Client: The target is gamma-glutamylaminecyclotransferase from Neopterygii: MRRLFPTTLGIFSFLLPATQMTHIFVYGTLKKGQPNHYRMLDSTKGNAKFLGCARTVEKYPLVIADKHNIPFLLNVPGEGQRVQGEIYSVDDPMLKFLDWFESCPQMYQRTQVLLEVEEWVGEGEGTPQVGGTTDAFVYSTTTYKPEWLQYPTFESYDAYGDHGLQYVTREDRGSD

The starting minibinder is: SERERRRRELQREFEEAEREYQERLRELRRSNDDDEAREARDELQSEYWDRLYDLREAVQENER

Consultant: All the structures and binding changes here are computed predictions, not laboratory measurements.

Client: The binder's R7 rests on target W100, and its D50 forms a salt bridge with target K145. Could R7Y/D50S weaken the interaction?

Consultant: Yes, it likely weakens it greatly. The variant has no reliable modelled position on the target, so I can't describe new contacts or blame either mutation alone. The starting design remains the parent.

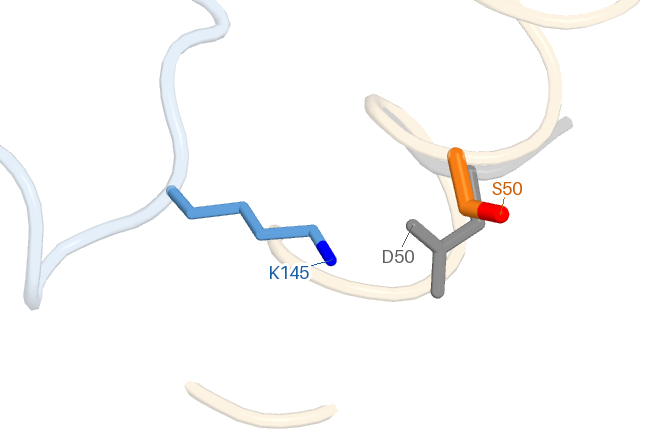
D50S near target K145, with the variant overlaid on the parent's pose, the old side chain gray, the new one orange and the target blue. These views use one predicted model apiece and draw its polar contacts as dashes; some don't hold up in repeat predictions, and the text doesn't count them.

Client: Binder L52 lies against target Q106 and M107, while binder E57 pairs with target R170 and R173. In your opinion, does L52M/E57D push affinity up or down?

Consultant: Down, by prediction, so the parent stays. M52 keeps only the M107 contact, and the shorter D57 loses both salt bridges, just grazing target H68. Either loss could contribute.

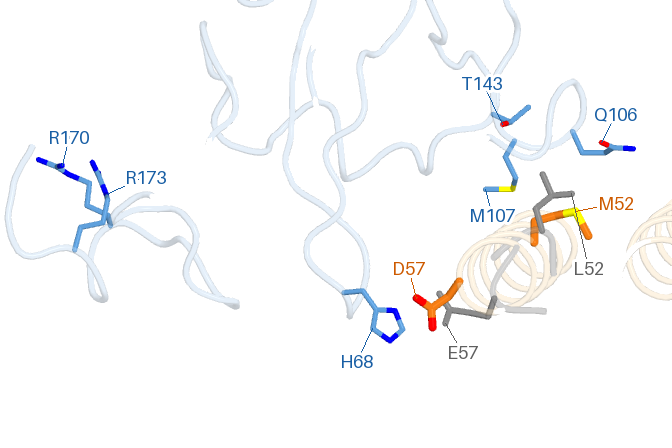
L52M/E57D with target H68, Q106, M107, R170 and R173.

Client: Binder R56 touches target M107 and sits near the similarly charged target R173. What happens to binding if R56H accompanies E57D, at the glutamate bridging to R170 and R173?

Consultant: Binding probably improves, making this the parent. H56 nestles against target E102, S103 and M107 and hydrogen-bonds to S103. D57 bridges to R173, though near the target's acidic D176. Trading charge repulsion for a compact polar ring may help, but the mutations arrive together.

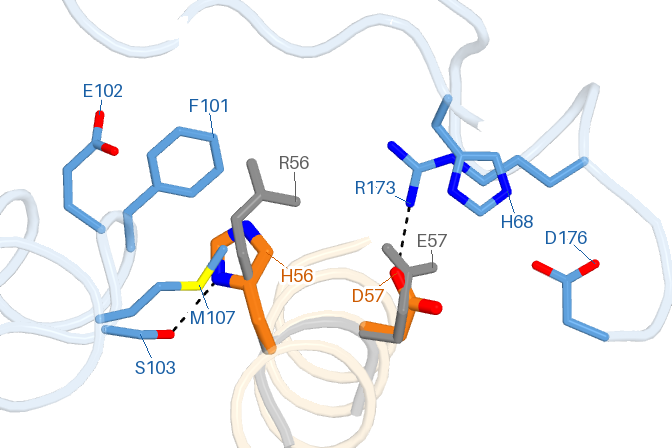
R56H/E57D with target E102, S103, M107, R173 and D176.

Client: Binder Q60 touches target F101 and hydrogen-bonds to its backbone. Assuming Q60H were built, would it beat the parent?

Consultant: Most likely, yes, and it carries forward. H60 keeps both interactions, and binder L52 regains an M107 contact lost in the previous step. Perhaps a flat, rigid ring suits the phenylalanine better than a flexible amide.

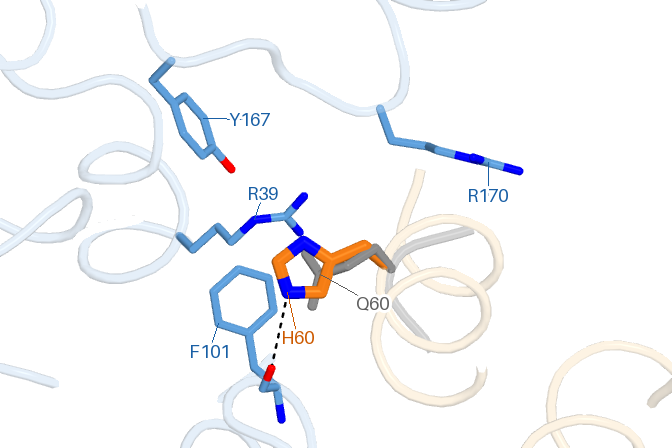
Q60H with target F101 and nearby R39, Y167 and R170.

Client: Binder H56 has that hydrogen bond to target S103 and touches E102 and M107. How would you characterise the reversion H56R?

Consultant: Unfavourable: predicted binding suffers, so H56 stays. Arginine lies against target I70 and M107 without the S103 bond, and binder Q45 loses contacts with target T142 and T143. Histidine seems the better fit, at least alongside D57.

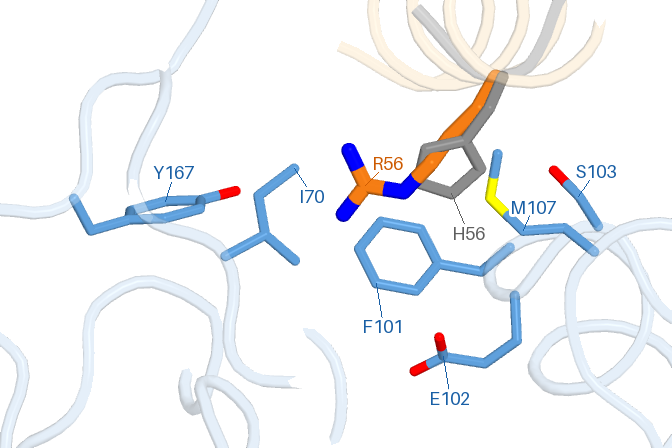
H56R with target I70, E102, S103 and M107.

Client: Binder R7 leans on target W100. If you tried R7E, what would you anticipate?

Consultant: A predicted decline, so we keep R7. Glutamate still touches W100, and binder D54 gains a salt bridge to target K67, but binder E18 and D42 lose target Q106 and P146, respectively. A positive side chain may suit the tryptophan's electron-rich ring better.

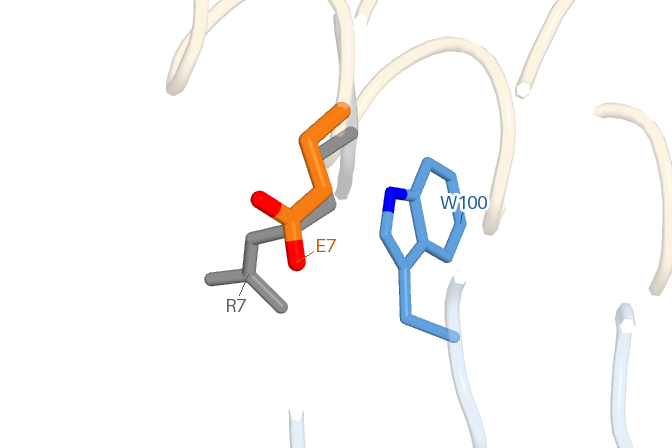
R7E with target W100.

Client: Binder L10 also touches target W100, and binder L52 meets target Q106 and M107. Could L10R/L52Q weaken the interaction?

Consultant: Yes, it likely weakens it severely, and the parent stands. No dependable bound arrangement emerges. Making two greasy contact residues polar plausibly disrupts the packing, though I can't apportion the damage.

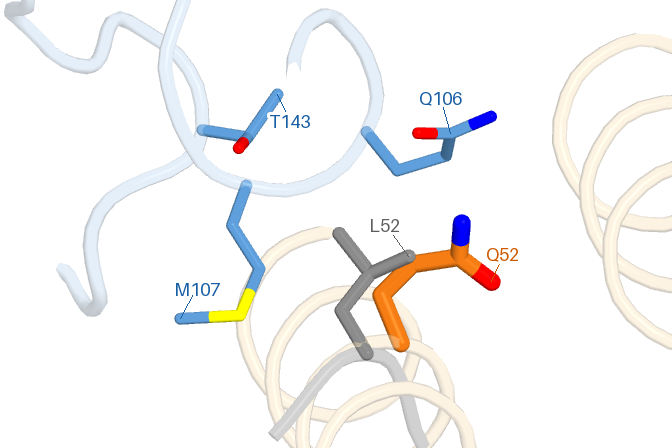
L52Q with target Q106, M107 and T143.

Client: Binder Q11 now touches target W100 too. What's your view: does Q11R push affinity up or down?

Consultant: Neither direction, the predictions suggest, so Q11 stays. Arginine keeps the W100 contact, while a few others lapse, including binder E63's salt bridge to target K45. Either long polar side chain apparently serves here.

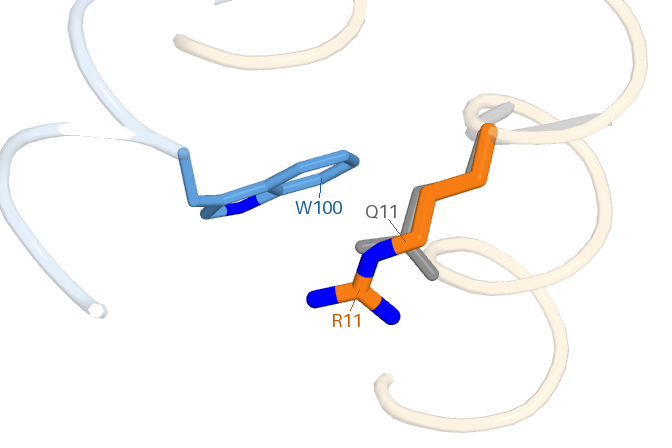
Q11R with target W100.

Client: Binder Y53 sits against target D66, H68 and I70, hydrogen-bonding to H68. What happens when the binder carries Y53L?

Consultant: Binding probably improves, and this becomes the parent. L53 touches target D66 and M107, giving up the H68 bond, while binder Q45 and W49 gain hydrogen bonds to target T143. The smaller hydrophobic side chain may let the second helix settle more comfortably.

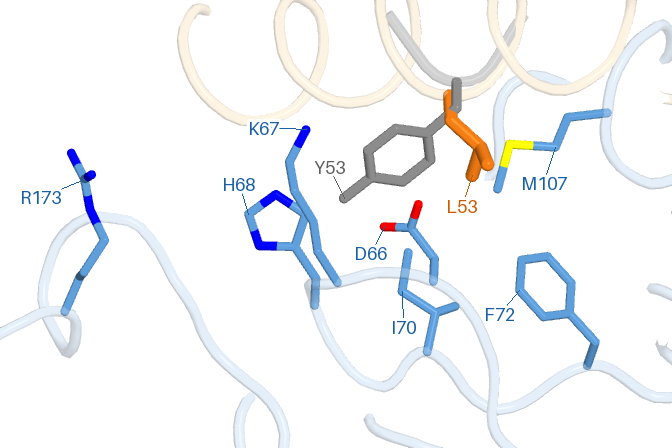
Y53L with target D66, H68, I70 and M107.

Client: In this parent, binder H56 touches target E102 and M107 and bonds to S103, and binder D57 hydrogen-bonds to target H68. If built, would H56R/D57E beat it?

Consultant: Probably not; they'd be even, so the parent holds. R56 touches target I70 and M107 and hydrogen-bonds to Y167, while E57 restores salt bridges to R170 and R173. Binder H60 loses its backbone bond to target F101. Since H56R alone scores as a setback earlier, the glutamate may compensate, although the parent has also changed.

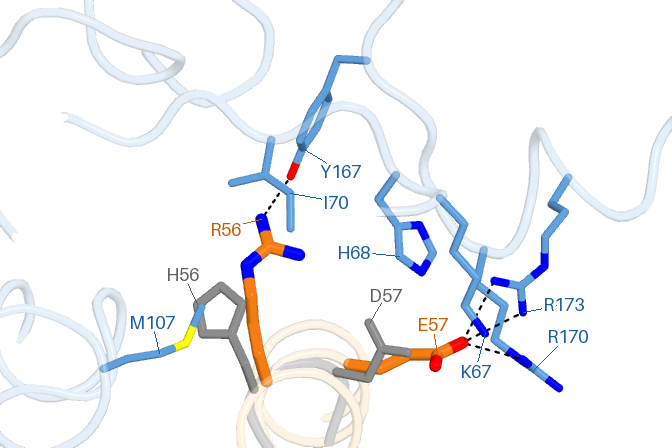
H56R/D57E with target H68, I70, M107, Y167, R170 and R173.

Client: Binder S46 only brushes target K145, P146 and E147. How would you characterise S46T?

Consultant: Neutral: modelled binding is unaltered, and we keep serine. Threonine settles against K145, while binder V59 loses target F101. One extra methyl group at this margin seems to add little.

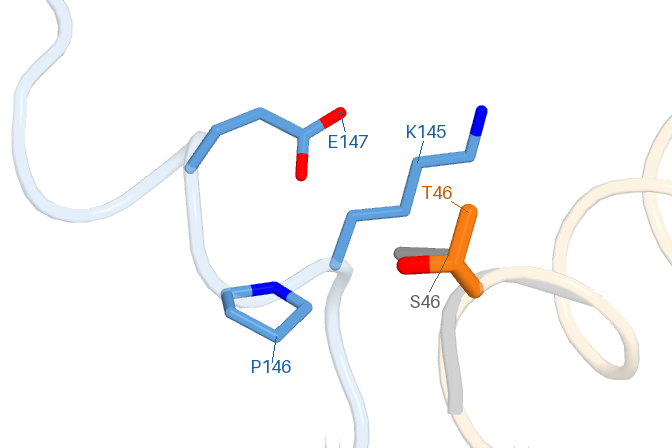
S46T with target K145, P146 and E147.

Client: Binder E63 forms a salt bridge with target K45, a backbone hydrogen bond with R39 and another hydrogen bond with W100, and touches F97 and W100. What would you anticipate from E63R?

Consultant: A steep predicted decline, so E63 stays. Arginine loses that whole network and ends up near the target's positive R39. With R39 and K45 both nearby, this patch appears to want an acid.

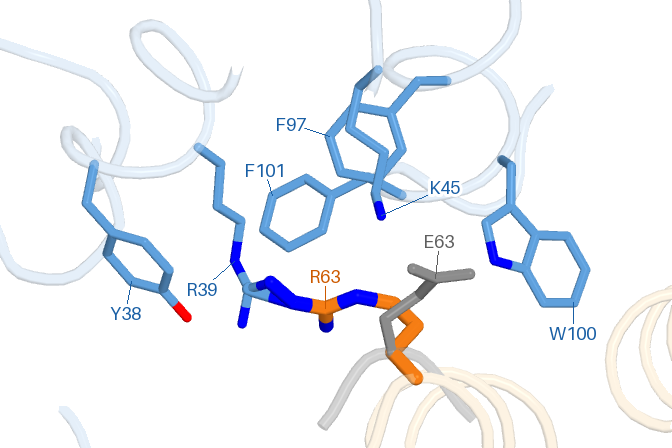
E63R with target R39, K45, F97 and W100.

Client: Binder F14 rests on target S103 and Q106. Could F14L weaken the interaction?

Consultant: Unlikely; it should stay similar, and the parent is unchanged. Leucine covers the same two residues, suggesting that an aromatic ring isn't required.

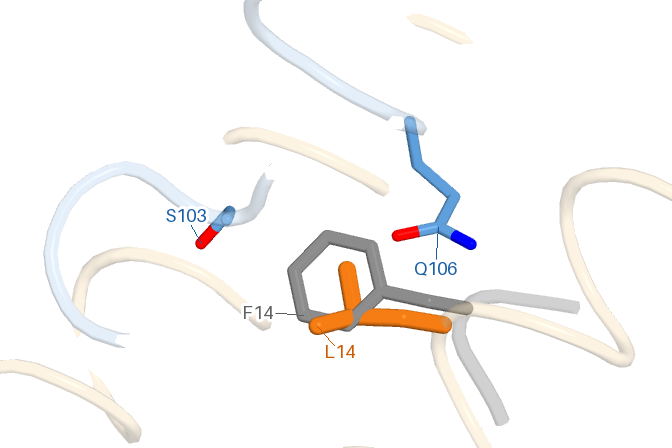
F14L with target S103 and Q106.

Client: Binder W49 touches target F72, M107, T141, T143, Y144, K145 and W148, and hydrogen-bonds to T143. Binder N62 hardly reaches target W100. Would you say W49M/N62L pushes affinity up or down?

Consultant: Up, in the prediction, giving a new parent. M49 retains only M107, K145 and W148, but L62 now lies against W100. Binder L53 gains target F72, and binder Y48 gains T143. Methionine may leave its neighbours room, and leucine may add useful hydrophobic cover, but neither is tested alone.

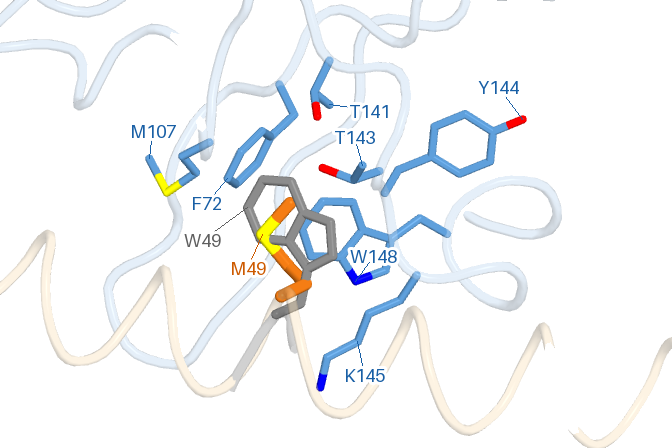
W49M with target F72, M107, T143, K145 and W148.

Client: Binder D50 still pairs with target K145. What happens to binding with D50R?

Consultant: Binding probably stays level, so D50 remains. Arginine puts a like charge beside K145, binder L53 gains target W148, and binder D57 loses its bond to target H68. The salt bridge looks dispensable in this parent. That hints at R7Y as the trouble in R7Y/D50S, without proving it.

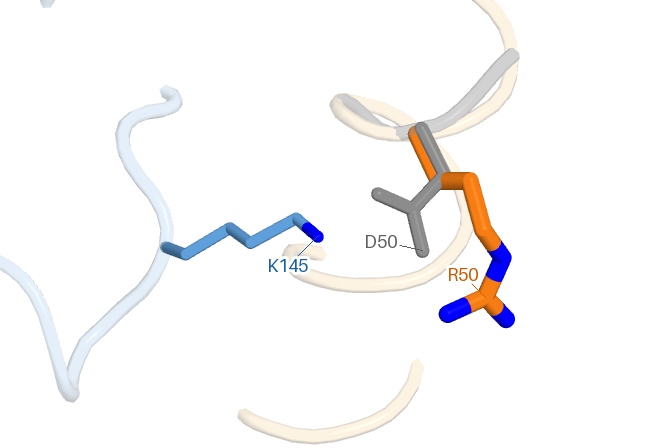
D50R with target K145.

Client: Binder F14 meets target S103 and Q106, and binder S46 now touches target K145. Assuming F14L/S46T were built, would it beat the parent?

Consultant: Probably not; I'd expect a tie, so neither is adopted. Both new side chains keep those contacts, though binder L53 loses target M107. That agrees with each mutation's neutral prediction on its own.

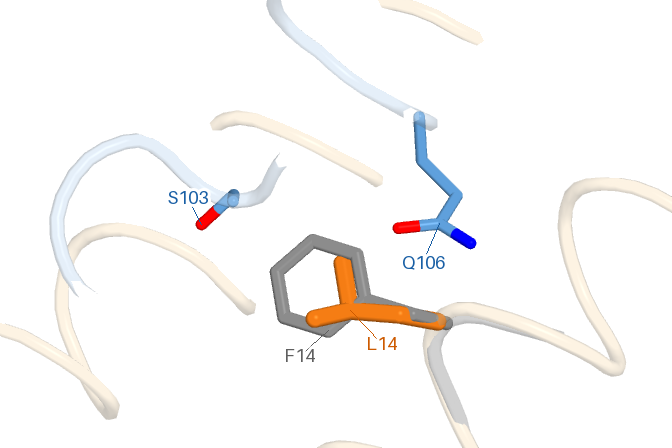
F14L with target S103 and Q106.

Client: With binder L10 on target W100 and binder F14 on target S103 and Q106, how would you characterise L10P/F14Q?

Consultant: Unfavourable: computed binding suffers, and the parent stays. P10 makes no lasting target contact, while Q14 hydrogen-bonds to S103 and touches Q106. Binder D57 and H60 lose their hydrogen bonds to the target. Proline may distort the first helix as well as giving up W100, but F14Q could share the blame.

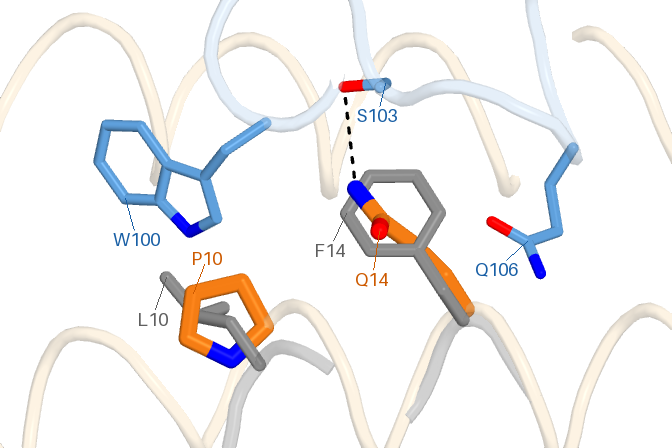
L10P/F14Q with target W100, S103 and Q106.

Client: Which design comes out best overall?

Consultant: The one carrying W49M/Y53L/R56H/E57D/Q60H/N62L, which has a confidently modelled interface and is predicted to bind far better than the start: SERERRRRELQREFEEAEREYQERLRELRRSNDDDEAREARDELQSEYMDRLLDLHDAVHELER

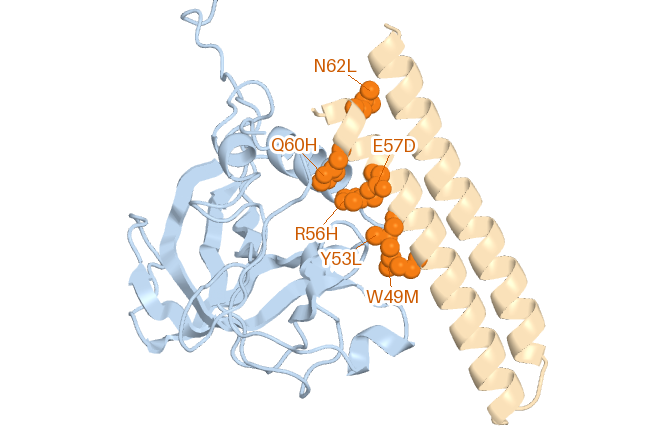
The whole final complex, with the target pale blue, the binder pale orange and side chains that differ from the start as orange spheres.

Client: What does this target want from a binder?

Consultant: The predictions favour surrounding target W100 with binder R7, L10, Q11, V59, L62 and E63. The clearest preference is for an acid at binder position 63, near target R39 and K45, and arginine outperforms glutamate at 7.

Around target M107, they favour moderately sized hydrophobic side chains: binder M49, L52 and L53, although only L53's benefit is isolated. Histidine suits binder position 60, against target F101, and 56, by target S103, where arginine keeps pace only in a variant with E57. Binder positions 11, 14, 46 and 50 tolerate the single mutations tried, without predicted gain.

They argue against reversing the charge at binder positions 7 or 63 and, less certainly because those mutations come in pairs, against tyrosine at 7 or replacing the leucines at 10 and 52. Extra bulk and salt bridges don't guarantee a predicted gain, so judge each side chain by how it and its neighbours fit.